# Reading a Nanobody Interface on the DNA Polymerase III Chi Subunit

A binder for this surface has to satisfy two kinds of chemistry at once. Part of the site is aromatic and proline-rich, offering broad nonpolar contact. Close by lie acidic and polar side chains, which call for partners of suitable charge or hydrogen-bonding ability. The target is the chi subunit of DNA polymerase III from Alphaproteobacteria, and the binder is a nanobody, a single antibody domain that makes contact mainly through three loops, CDR1 to CDR3.

Nothing here was tested at the bench: the structures are computed, and so is every effect on binding.

Target sequence: MRVDFYHLQRSSLEQVLPKLAQMCYSRGLRLLIRTSVEDRAEYLNGLLWTYDANSWLPHGTQKDGYDAEQPVYITSAENNPNNATVVMLTDGGSFDEIKTFERCLNIFDGNDEDAVIQARKLWKSAVEARAEAYYWQQSADGRWEMKASKVPEEEGK

Starting nanobody: QVQLVESGGGLAQAGGSLRLSCAASGRTLSNFMYAWFRQPPGKEREFVAAGYWGGDSKYYADSVKGRFTISRDNAKNTVYLQMNSLKPEDTAVYYCAAYELPSSSSARGELYWGQGTQVTVSS

In silico complex, binder last:
Amino acid sequence: MRVDFYHLQRSSLEQVLPKLAQMCYSRGLRLLIRTSVEDRAEYLNGLLWTYDANSWLPHGTQKDGYDAEQPVYITSAENNPNNATVVMLTDGGSFDEIKTFERCLNIFDGNDEDAVIQARKLWKSAVEARAEAYYWQQSADGRWEMKASKVPEEEGK
Amino acid sequence: QVQLVESGGGLAQAGGSLRLSCAASGRTLSNFMYAWFRQPPGKEREFVAAGYWGGDSKYYADSVKGRFTISRDNAKNTVYLQMNSLKPEDTAVYYCAAYELPSSSSARGELYWGQGTQVTVSS
Repeated sequence: MRVDFYHLQRSSLEQVLPKLAQMCYSRGLRLLIRTSVEDRAEYLNGLLWTYDANSWLPHGTQKDGYDAEQPVYITSAENNPNNATVVMLTDGGSFDEIKTFERCLNIFDGNDEDAVIQARKLWKSAVEARAEAYYWQQSADGRWEMKASKVPEEEGK
Repeated sequence: QVQLVESGGGLAQAGGSLRLSCAASGRTLSNFMYAWFRQPPGKEREFVAAGYWGGDSKYYADSVKGRFTISRDNAKNTVYLQMNSLKPEDTAVYYCAAYELPSSSSARGELYWGQGTQVTVSS
């Protein structure tokens, strides 16, 4: 289990989320995007149709059907209808909500104090559960740089 | 080998209408999602409309909402874009696209693009 924390400072969710989703799709990884409320899931679903791309990123929600076949699925429910191995959190979440996935992408607004607090709680819970945790910030030129990590020690050797 | 073929483009006057068609050649696509994109002169390609073959979900760019309607004819395995109240700004090459959904064991399906059809709207 691995959790990556993407600290938004200069870039918006609207700039970062589609790129990370495209990365998962390009690597053949099924992605579940999980939001706190349905209105946000609907907003992000619309975003993935209209963000300035010369290519199409296939995606869907409960309203679209074919849940089990969607490469990118957006939901506010605590489920995994598209059998995703990667979960993306837009509004935080607990480790219990993500522990069944192979990887979590936690995108949080660094200018929102409550979001930062929730990200630190998730970090602590992930480390306590012996998940790998990685923390990323963007440099001035837009590259993601790892600023912290915690990898559990191997027991018994 | 699947190829998407657009038709129905051409010249229209502002306020007029056109209907674009998109059909797969080679074989019939099974479960798929479908979309129209367009590329205005000197600009990047942009989203126009999308729908799902087996469902009623449909999505539109704000610039065409209320004027354009995406639809399908299951018997003909054909997707349509009805364009009403045309504006000069709608002038573009229109591309059909389809994403054929994978089996539940596959990570992703197959994405197909058409060659495009020119739409020109004169004032």

Residues are numbered sequentially along each chain. Each mutant below is built on the parent sequence, meaning the best design so far, and is compared with it.

## 1. Mutant A35S, R108S

Two swaps are made together. A35, in CDR1, rests against the target's W56. R108, in CDR3, lies against Y25 and hydrogen-bonds through its side chain to the backbone of Y25 and S26.

The mutant is expected to reduce affinity greatly, so the parent sequence stays unchanged. The model cannot place either new serine reliably, which leaves no contacts to interpret. A plausible inference is that two short polar side chains cannot replace what a nonpolar residue and a long, charged one provided.

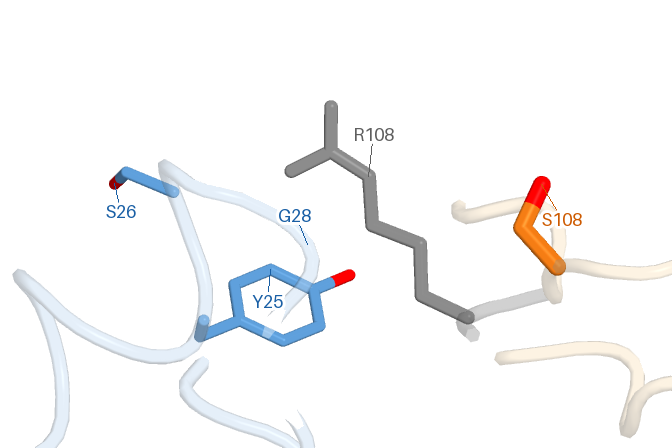
R108S, laid onto the earlier design's pose near target residues Y25, S26 and G28, with the old side chain in gray, the new one in orange and the target in blue. Here and below, any dashes link polar atoms that lie close in one sampled model; some don't hold up in repeat predictions, and the text doesn't count them.

## 2. Mutant M33L, L101G

M33, in CDR1, touches W56 and P58 of the target. L101, in CDR3, touches Y66 and E69. The first swap exchanges one nonpolar side chain for another; the second removes a side chain altogether.

This pair is computed to be unfavorable, and it is not carried forward. L33 keeps both old contacts and adds W49, while G101 retains only a faint contact with E69. Elsewhere, a hydrogen bond from the backbone of G54 to Y66 disappears. The loss of nonpolar surface at 101 is the likelier cause, though the two swaps were not separated.

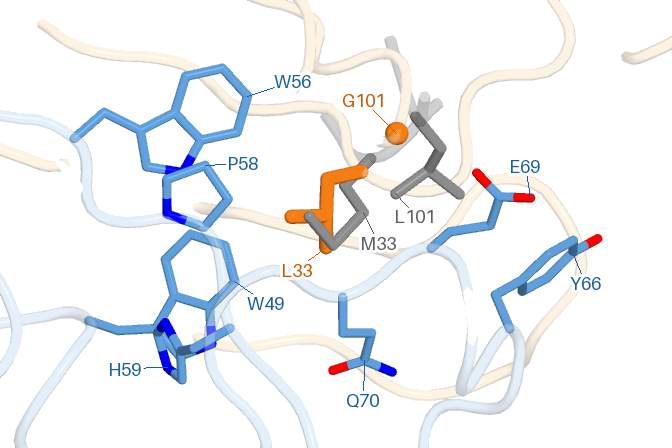
M33L and L101G near target residues W49, W56, P58, H59, Y66, E69 and Q70.

## 3. Mutant Y99R, L101F

Y99, in CDR3, reaches into the nonpolar patch, touching Y25, W56, P58 and P71. L101 again starts against Y66 and E69. One swap turns an aromatic residue into a charged one, and the other turns leucine into a larger aromatic.

The model expects the mutant to reduce affinity, and the parent sequence stands. R99 still lies against Y25, W56 and P58, and its side chain gains hydrogen bonds to the backbone of S55 and W56. F101 keeps its contacts and adds Q70. More contacts, then, do not mean a better prediction. Perhaps a charged group is a poor substitute for an aromatic ring in this nonpolar setting.

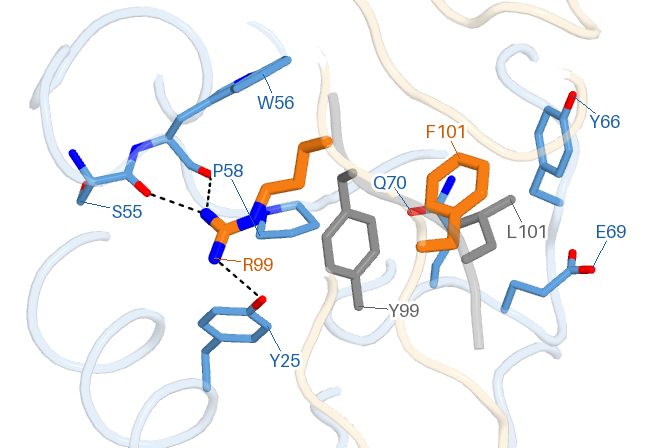
Y99R and L101F near target residues Y25, S55, W56, P58, Y66, E69 and Q70.

## 4. Mutant S57Q, S104T

S57, in CDR2, hydrogen-bonds to D64 and to the backbone of K63. S104, in CDR3, makes only a marginal contact with the target's R30. Both swaps keep a polar side chain and enlarge it.

The mutant is computed to be neutral, so the parent sequence is retained. Q57 gives up the hydrogen bonds and lies against K63 instead, while T104 now meets A68. The contacts lost and gained may roughly cancel, but the pair cannot show what either swap does alone.

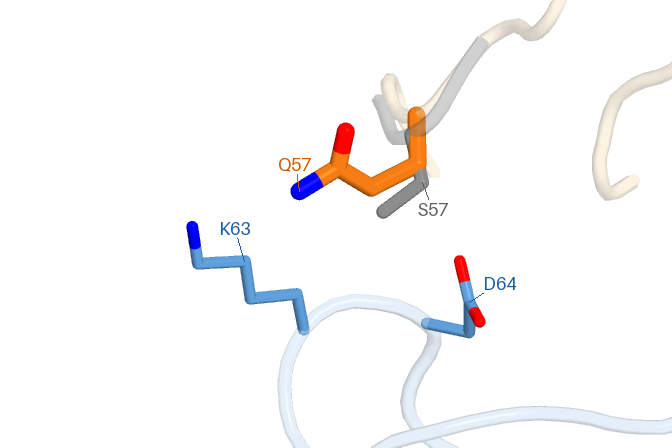
S57Q near target residues K63 and D64.

## 5. Mutant R108S

Here one swap from the first mutant is tried by itself. R108 still lies against Y25 and hydrogen-bonds to the backbone of Y25 and S26.

Alone, R108S is computed to be unfavorable, and R108 stays. S108 makes no lasting contact with the target, probably because serine is too short to reach what arginine reached. The predicted loss is smaller than when A35S came along, which hints that A35S carries a cost of its own.

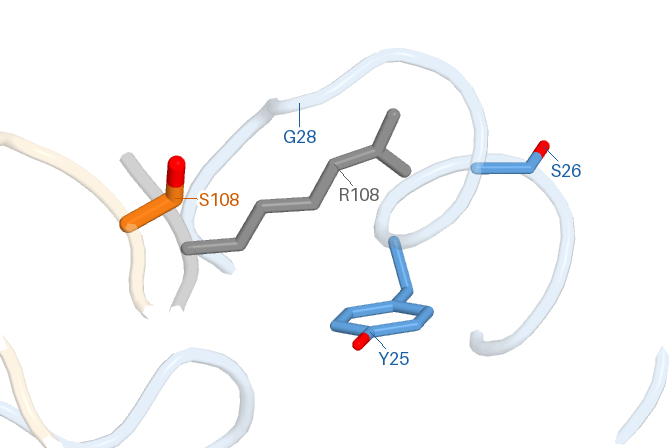
R108S near target residues Y25, S26 and G28.

## 6. Mutant G54R

G54, in CDR2, has no side chain to offer. Its backbone hydrogen-bonds to the target's Y66. The swap introduces a long, positively charged side chain at this point.

G54R is expected to enhance affinity and becomes part of the parent sequence. The backbone hydrogen bond to Y66 survives, while the one from R108 to the backbone of S26 is lost. The listed contacts do not explain the gain. One inference is that a positive charge suits a region containing the acidic residues D64 and E69.

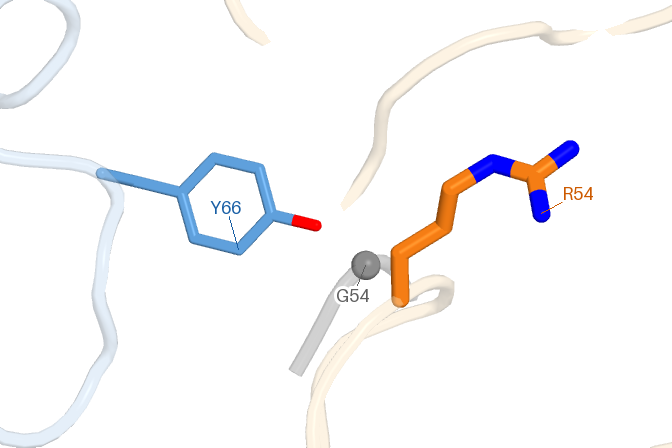
G54R near target residue Y66.

## 7. Mutant M33Q, S103H

In the current parent sequence, M33 lies against W49 and W56. S103, in CDR3, makes no lasting contact. The first swap puts a polar side chain between two tryptophans, and the second adds an aromatic, weakly basic one at the edge.

The pair is computed to be favorable, and both swaps are carried forward. Q33 touches the same two tryptophans as M33 did, and H103 only grazes R30. R54 now rests on Y66, and R108 regains its hydrogen bond to the backbone of S26. These changes do not reveal which swap matters. Glutamine may be tolerated because it can meet both nonpolar and polar neighbors.

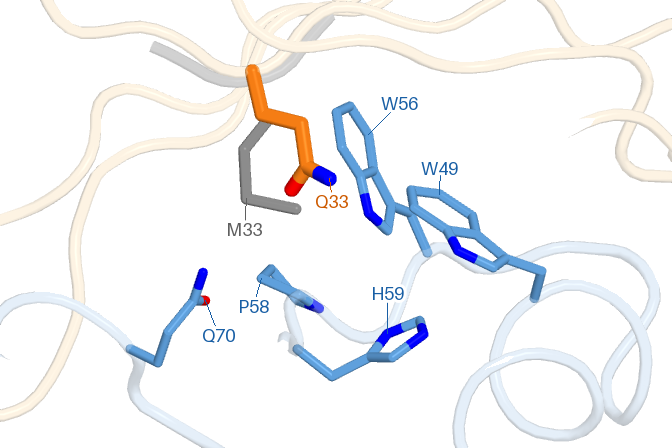
M33Q near target residues W49, W56, P58, H59 and Q70.

## 8. Mutant Y52L

Y52, in CDR2, is a busy residue. It lies against D64 and Y66, and its side chain hydrogen-bonds to D64, Q70 and the backbone of H59. Leucine keeps some nonpolar bulk but has neither a ring nor a hydroxyl.

A large loss of affinity is expected, and Y52 is kept. L52 retains only its contact with D64. New contacts from N31 to Y66 and from Q33 to the backbone of H59 do not make up for this in the prediction. Because the swap stands alone, the effect belongs to position 52, and the lost polar contacts are the probable reason.

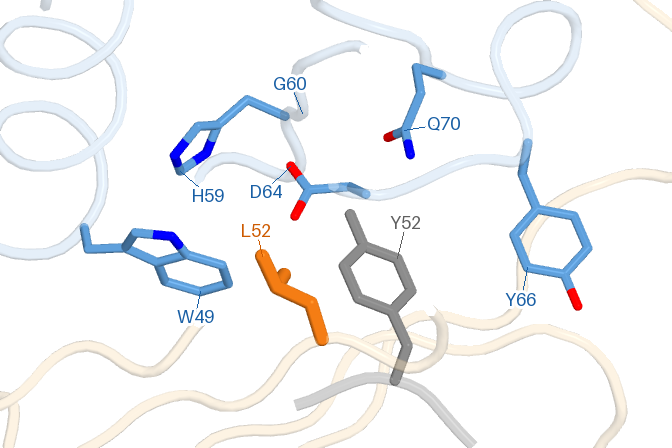
Y52L near target residues W49, H59, G60, D64, Y66 and Q70.

## 9. Mutant A50G, K58P

A50, in CDR2, sits against W49. K58, in the same region, has no lasting contact with the target. One swap trims a methyl group, and the other replaces a flexible, charged residue with a rigid one.

Together they are expected to enhance affinity, and both enter the parent sequence. The whole nanobody shifts on the target. G50 barely meets W49 and P58 of the nanobody touches nothing, yet Q33 gains hydrogen bonds to W56 and to the backbone of H59, plus contact with the target's P58. Hydrogen bonds from R45 to N54 are lost. The smaller residue at 50 may leave room for the shift, but the two swaps remain unseparated.

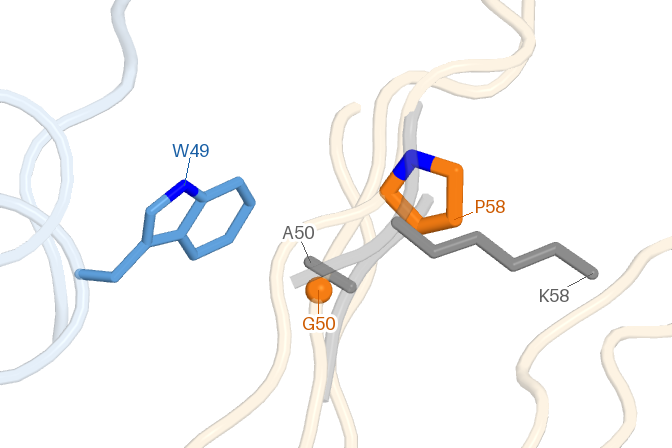
A50G and K58P near target residue W49.

## 10. Mutant Y99R, G109S

Y99 now touches Y25, W56 and P58. G109, in CDR3, just grazes Y25. Arginine returns at 99, this time with a small polar residue at 109.

The mutant is computed to be unfavorable, and neither swap is kept. R99 holds on to W56 and P58 and hydrogen-bonds to the backbone of W56, but loses Y25. The backbone of S109 gains a hydrogen bond to Y25. As before, losing the aromatic ring is a reasonable suspect, though Y99R has again arrived with a companion.

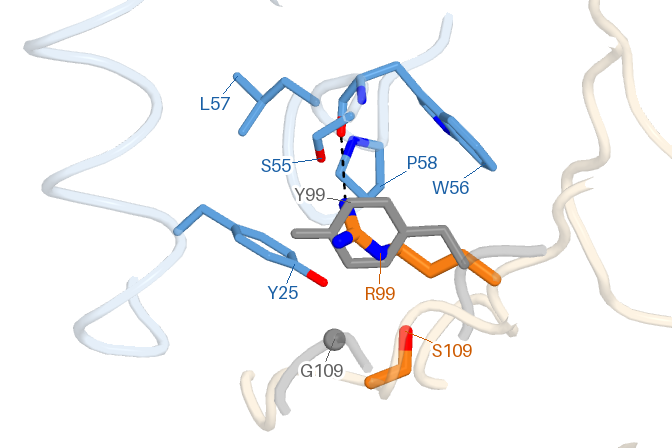
Y99R and G109S near target residues Y25, S55, W56, L57 and P58.

## 11. Mutant R54D

In the shifted pose, R54 rests on Y66 and forms a salt bridge with E69. The swap reverses the charge at this position.

R54D is expected to reduce affinity greatly, so R54 stays. D54 still lies against Y66 and hydrogen-bonds to it, but the salt bridge is gone, and so is the hydrogen bond from Y52 to E69. The likely reason is simple: two negative charges, D54 and E69, repel each other.

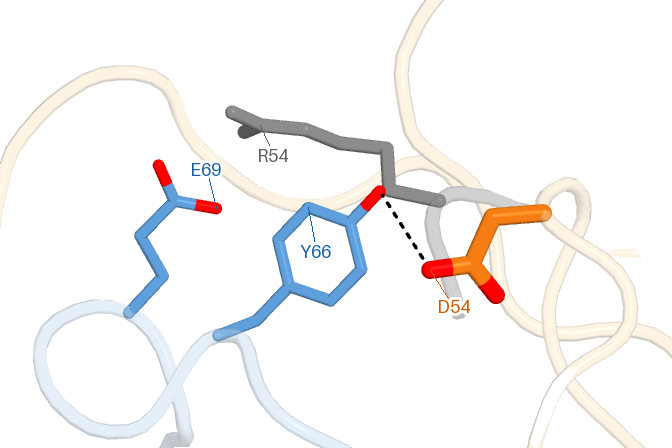
R54D near target residues Y66 and E69.

## 12. Mutant Y59S, L101Y

Y59, in CDR2, covers G46 and W49. L101 now lies against P58 and P71. One swap removes an aromatic ring, and the other adds one.

The pair is computed to be strongly unfavorable and is dropped. S59 keeps W49, with a hydrogen bond to it, but loses G46. Y101 leaves the prolines for Y66, E69 and Q70, hydrogen-bonding to Q70. Losing the broad aromatic surface at 59 may be costly, but the change at 101 could contribute as well.

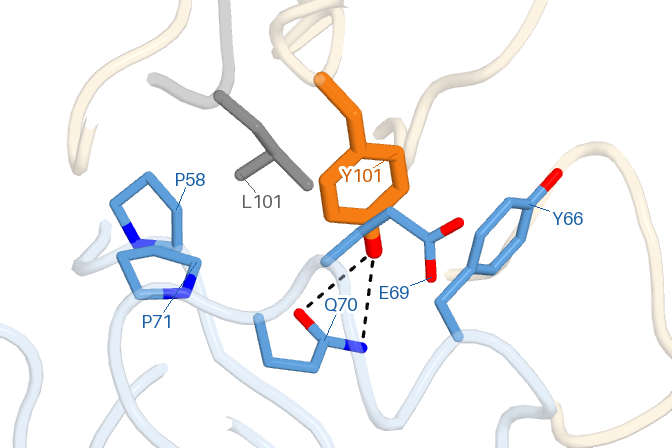
L101Y near target residues P58, Y66, E69, Q70 and P71.

## 13. Mutant R54H, S57G

R54 bridges to E69 and rests on Y66, while S57 lies against K63. Histidine is shorter than arginine and mostly uncharged at neutral pH; glycine has no side chain.

The model expects a large drop in affinity, and the parent sequence is unchanged. The nanobody shifts again. H54 keeps Y66 but not the salt bridge, and G57 touches nothing. Weaker charge pairing with E69 fits the result, although S57G may share the blame.

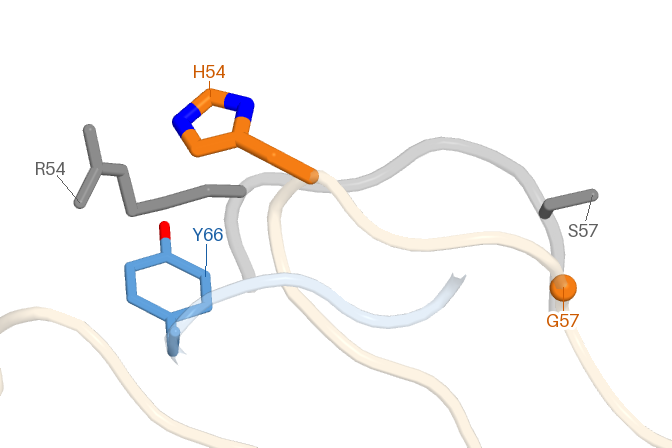
R54H and S57G near target residue Y66, with the old nanobody laid onto the new pose.

## 14. Mutant G50E, Y52F

G50 only brushes W49. Y52 rests on Y66 and hydrogen-bonds to E69. The first swap adds a negatively charged side chain, and the second removes just a hydroxyl.

This mutant is computed to be strongly unfavorable, and it goes no further. Neither new residue can be placed with confidence, so the contacts cannot explain the result. Glutamate's bulk and charge beside W49 may be unwelcome, and phenylalanine cannot make tyrosine's side-chain hydrogen bond.

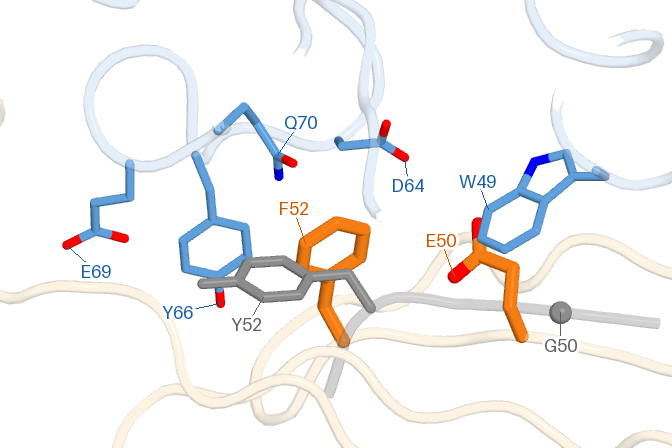
Y52F and G50E near target residues W49, D64, Y66, E69 and Q70.

## 15. Mutant G55D, L111F

G55, in CDR2, lightly touches D64 and Y66. L111, in CDR3, lies against S55 and W56 of the target. The swaps add a negative charge and a larger aromatic side chain.

Reduced affinity is expected, and the parent sequence holds. D55 makes no lasting contact, while F111 keeps W56 and trades S55 for P58. Y52 also loses its hydrogen bond to E69. Repulsion between D55 and the nearby D64 is one possible reason, but the swaps are not separated.

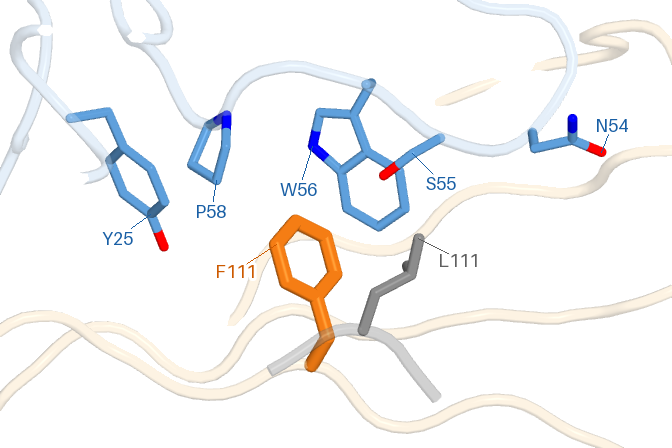
L111F near target residues Y25, N54, S55, W56 and P58.

## 16. Mutant Y59H

Y59 is changed by itself this time, from its position over G46 and W49. Histidine is smaller and more polar, but still aromatic.

Y59H is computed to be neutral, and the parent sequence keeps its tyrosine. H59 touches the same two residues, G46 and W49. An aromatic ring, rather than tyrosine specifically, may be what this position needs.

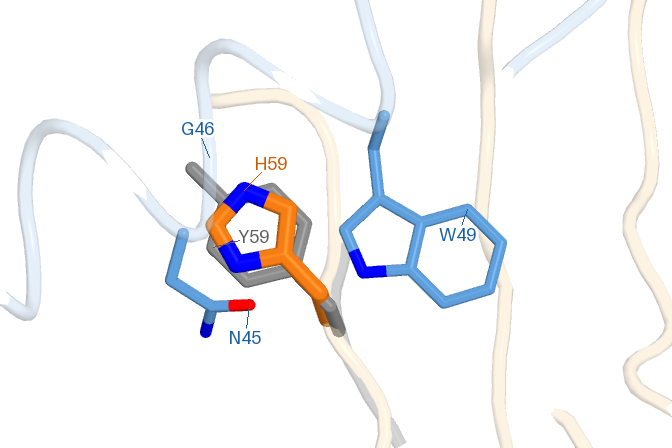
Y59H near target residues N45, G46 and W49.

## 17. Mutant Y34F, A35L

Y34, in CDR1, grazes W49 and W56, and A35 sits against W56. One swap removes a hydroxyl, and the other enlarges a small nonpolar side chain.

The pair is expected to reduce affinity greatly and is not adopted. F34 loses its slight contacts, whereas L35 touches both W49 and W56. Leucine's extra bulk may crowd the tryptophans, since Q33 loses its contact with P58, but Y34F cannot be excluded as a cause.

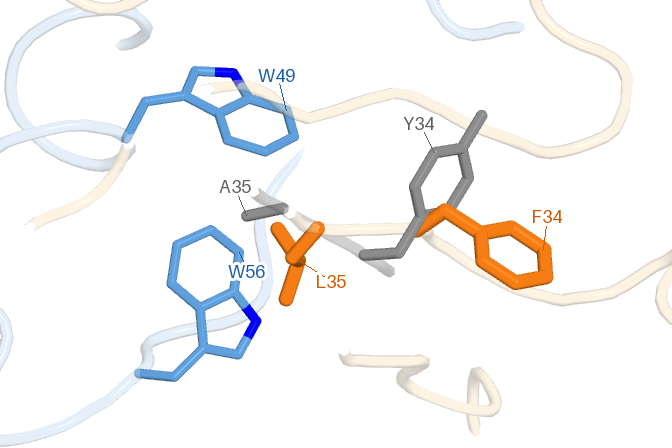
A35L and Y34F near target residues W49 and W56.

## 18. Mutant Y59R, A98S

Y59 once more starts over G46 and W49. A98, in CDR3, barely meets W56. Arginine brings length and positive charge to 59, and serine adds a little polarity at 98.

The mutant is computed to be strongly unfavorable, so the parent sequence remains. R59 forms a salt bridge with the target's E42 and stays against W49, but loses G46. S98 behaves much like A98. The new charge pair apparently does not compensate for the missing aromatic ring, if position 59 is indeed the source.

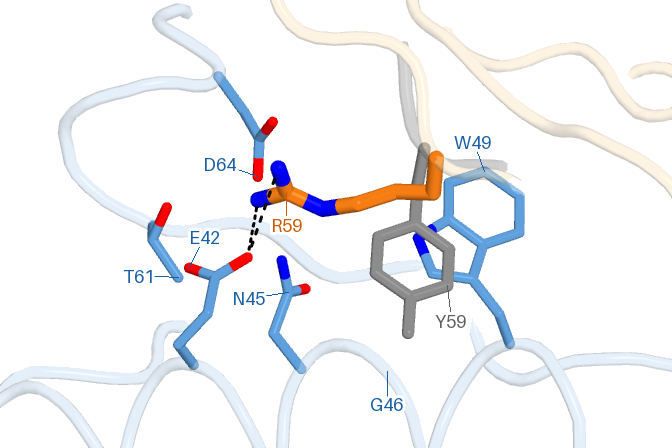
Y59R near target residues E42, N45, G46, W49, T61 and D64.

## The best design

The best design is the parent sequence left by A50G, K58P. It differs from the start by M33Q, A50G, G54R, K58P and S103H, and is predicted to bind far more strongly.

Final nanobody: QVQLVESGGGLAQAGGSLRLSCAASGRTLSNFQYAWFRQPPGKEREFVAGGYWRGDSPYYADSVKGRFTISRDNAKNTVYLQMNSLKPEDTAVYYCAAYELPHSSSARGELYWGQGTQVTVSS

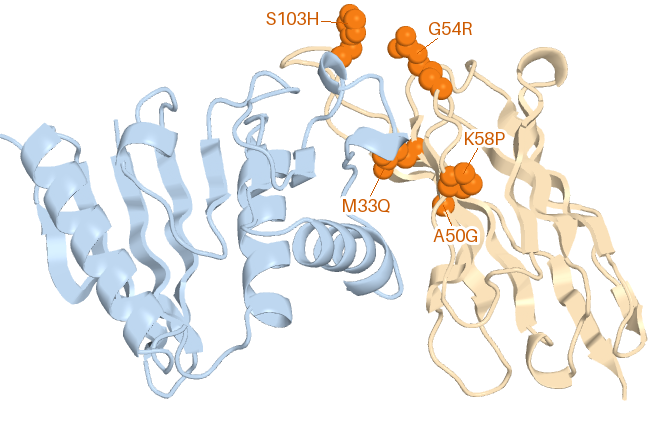
The whole final complex, with the target in pale blue, the nanobody in pale orange and the side chains that differ from the start as orange spheres.

## What this target wants from a binder

The predictions favor a positive charge facing E69. R54 is the clearest case: adding it alone helps, and reversing its charge alone is strongly unfavorable. Beside it, position 52 favors tyrosine, which combines a ring with a hydroxyl. Leucine alone fares far worse there, and phenylalanine fails too, though only alongside G50E.

Around W49, W56 and P58, fit seems to matter more than the number of contacts. Position 59 favors an aromatic side chain, with tyrosine and histidine about equal; serine and arginine did poorly, each with a companion swap. Position 99 favors tyrosine over arginine, again judged only from pairs. Position 35 appears to want a small nonpolar residue, since pairs containing serine or leucine both did badly. Leucine is the safer choice at 101 and 111, where every alternative came in an unfavorable pair.

R108 deserves to stay, as serine alone is predicted to weaken binding. Glutamine at 33 and glycine at 50 each belong to favorable pairs, so their separate value is unproven. Position 57 is unsettled: glutamine was neutral and glycine unfavorable, both in pairs.

The things to avoid are negative charge near E69 and, less certainly, near D64, the loss of aromatic rings over the nonpolar patch, and the assumption that a new hydrogen bond or salt bridge will repay a lost good fit.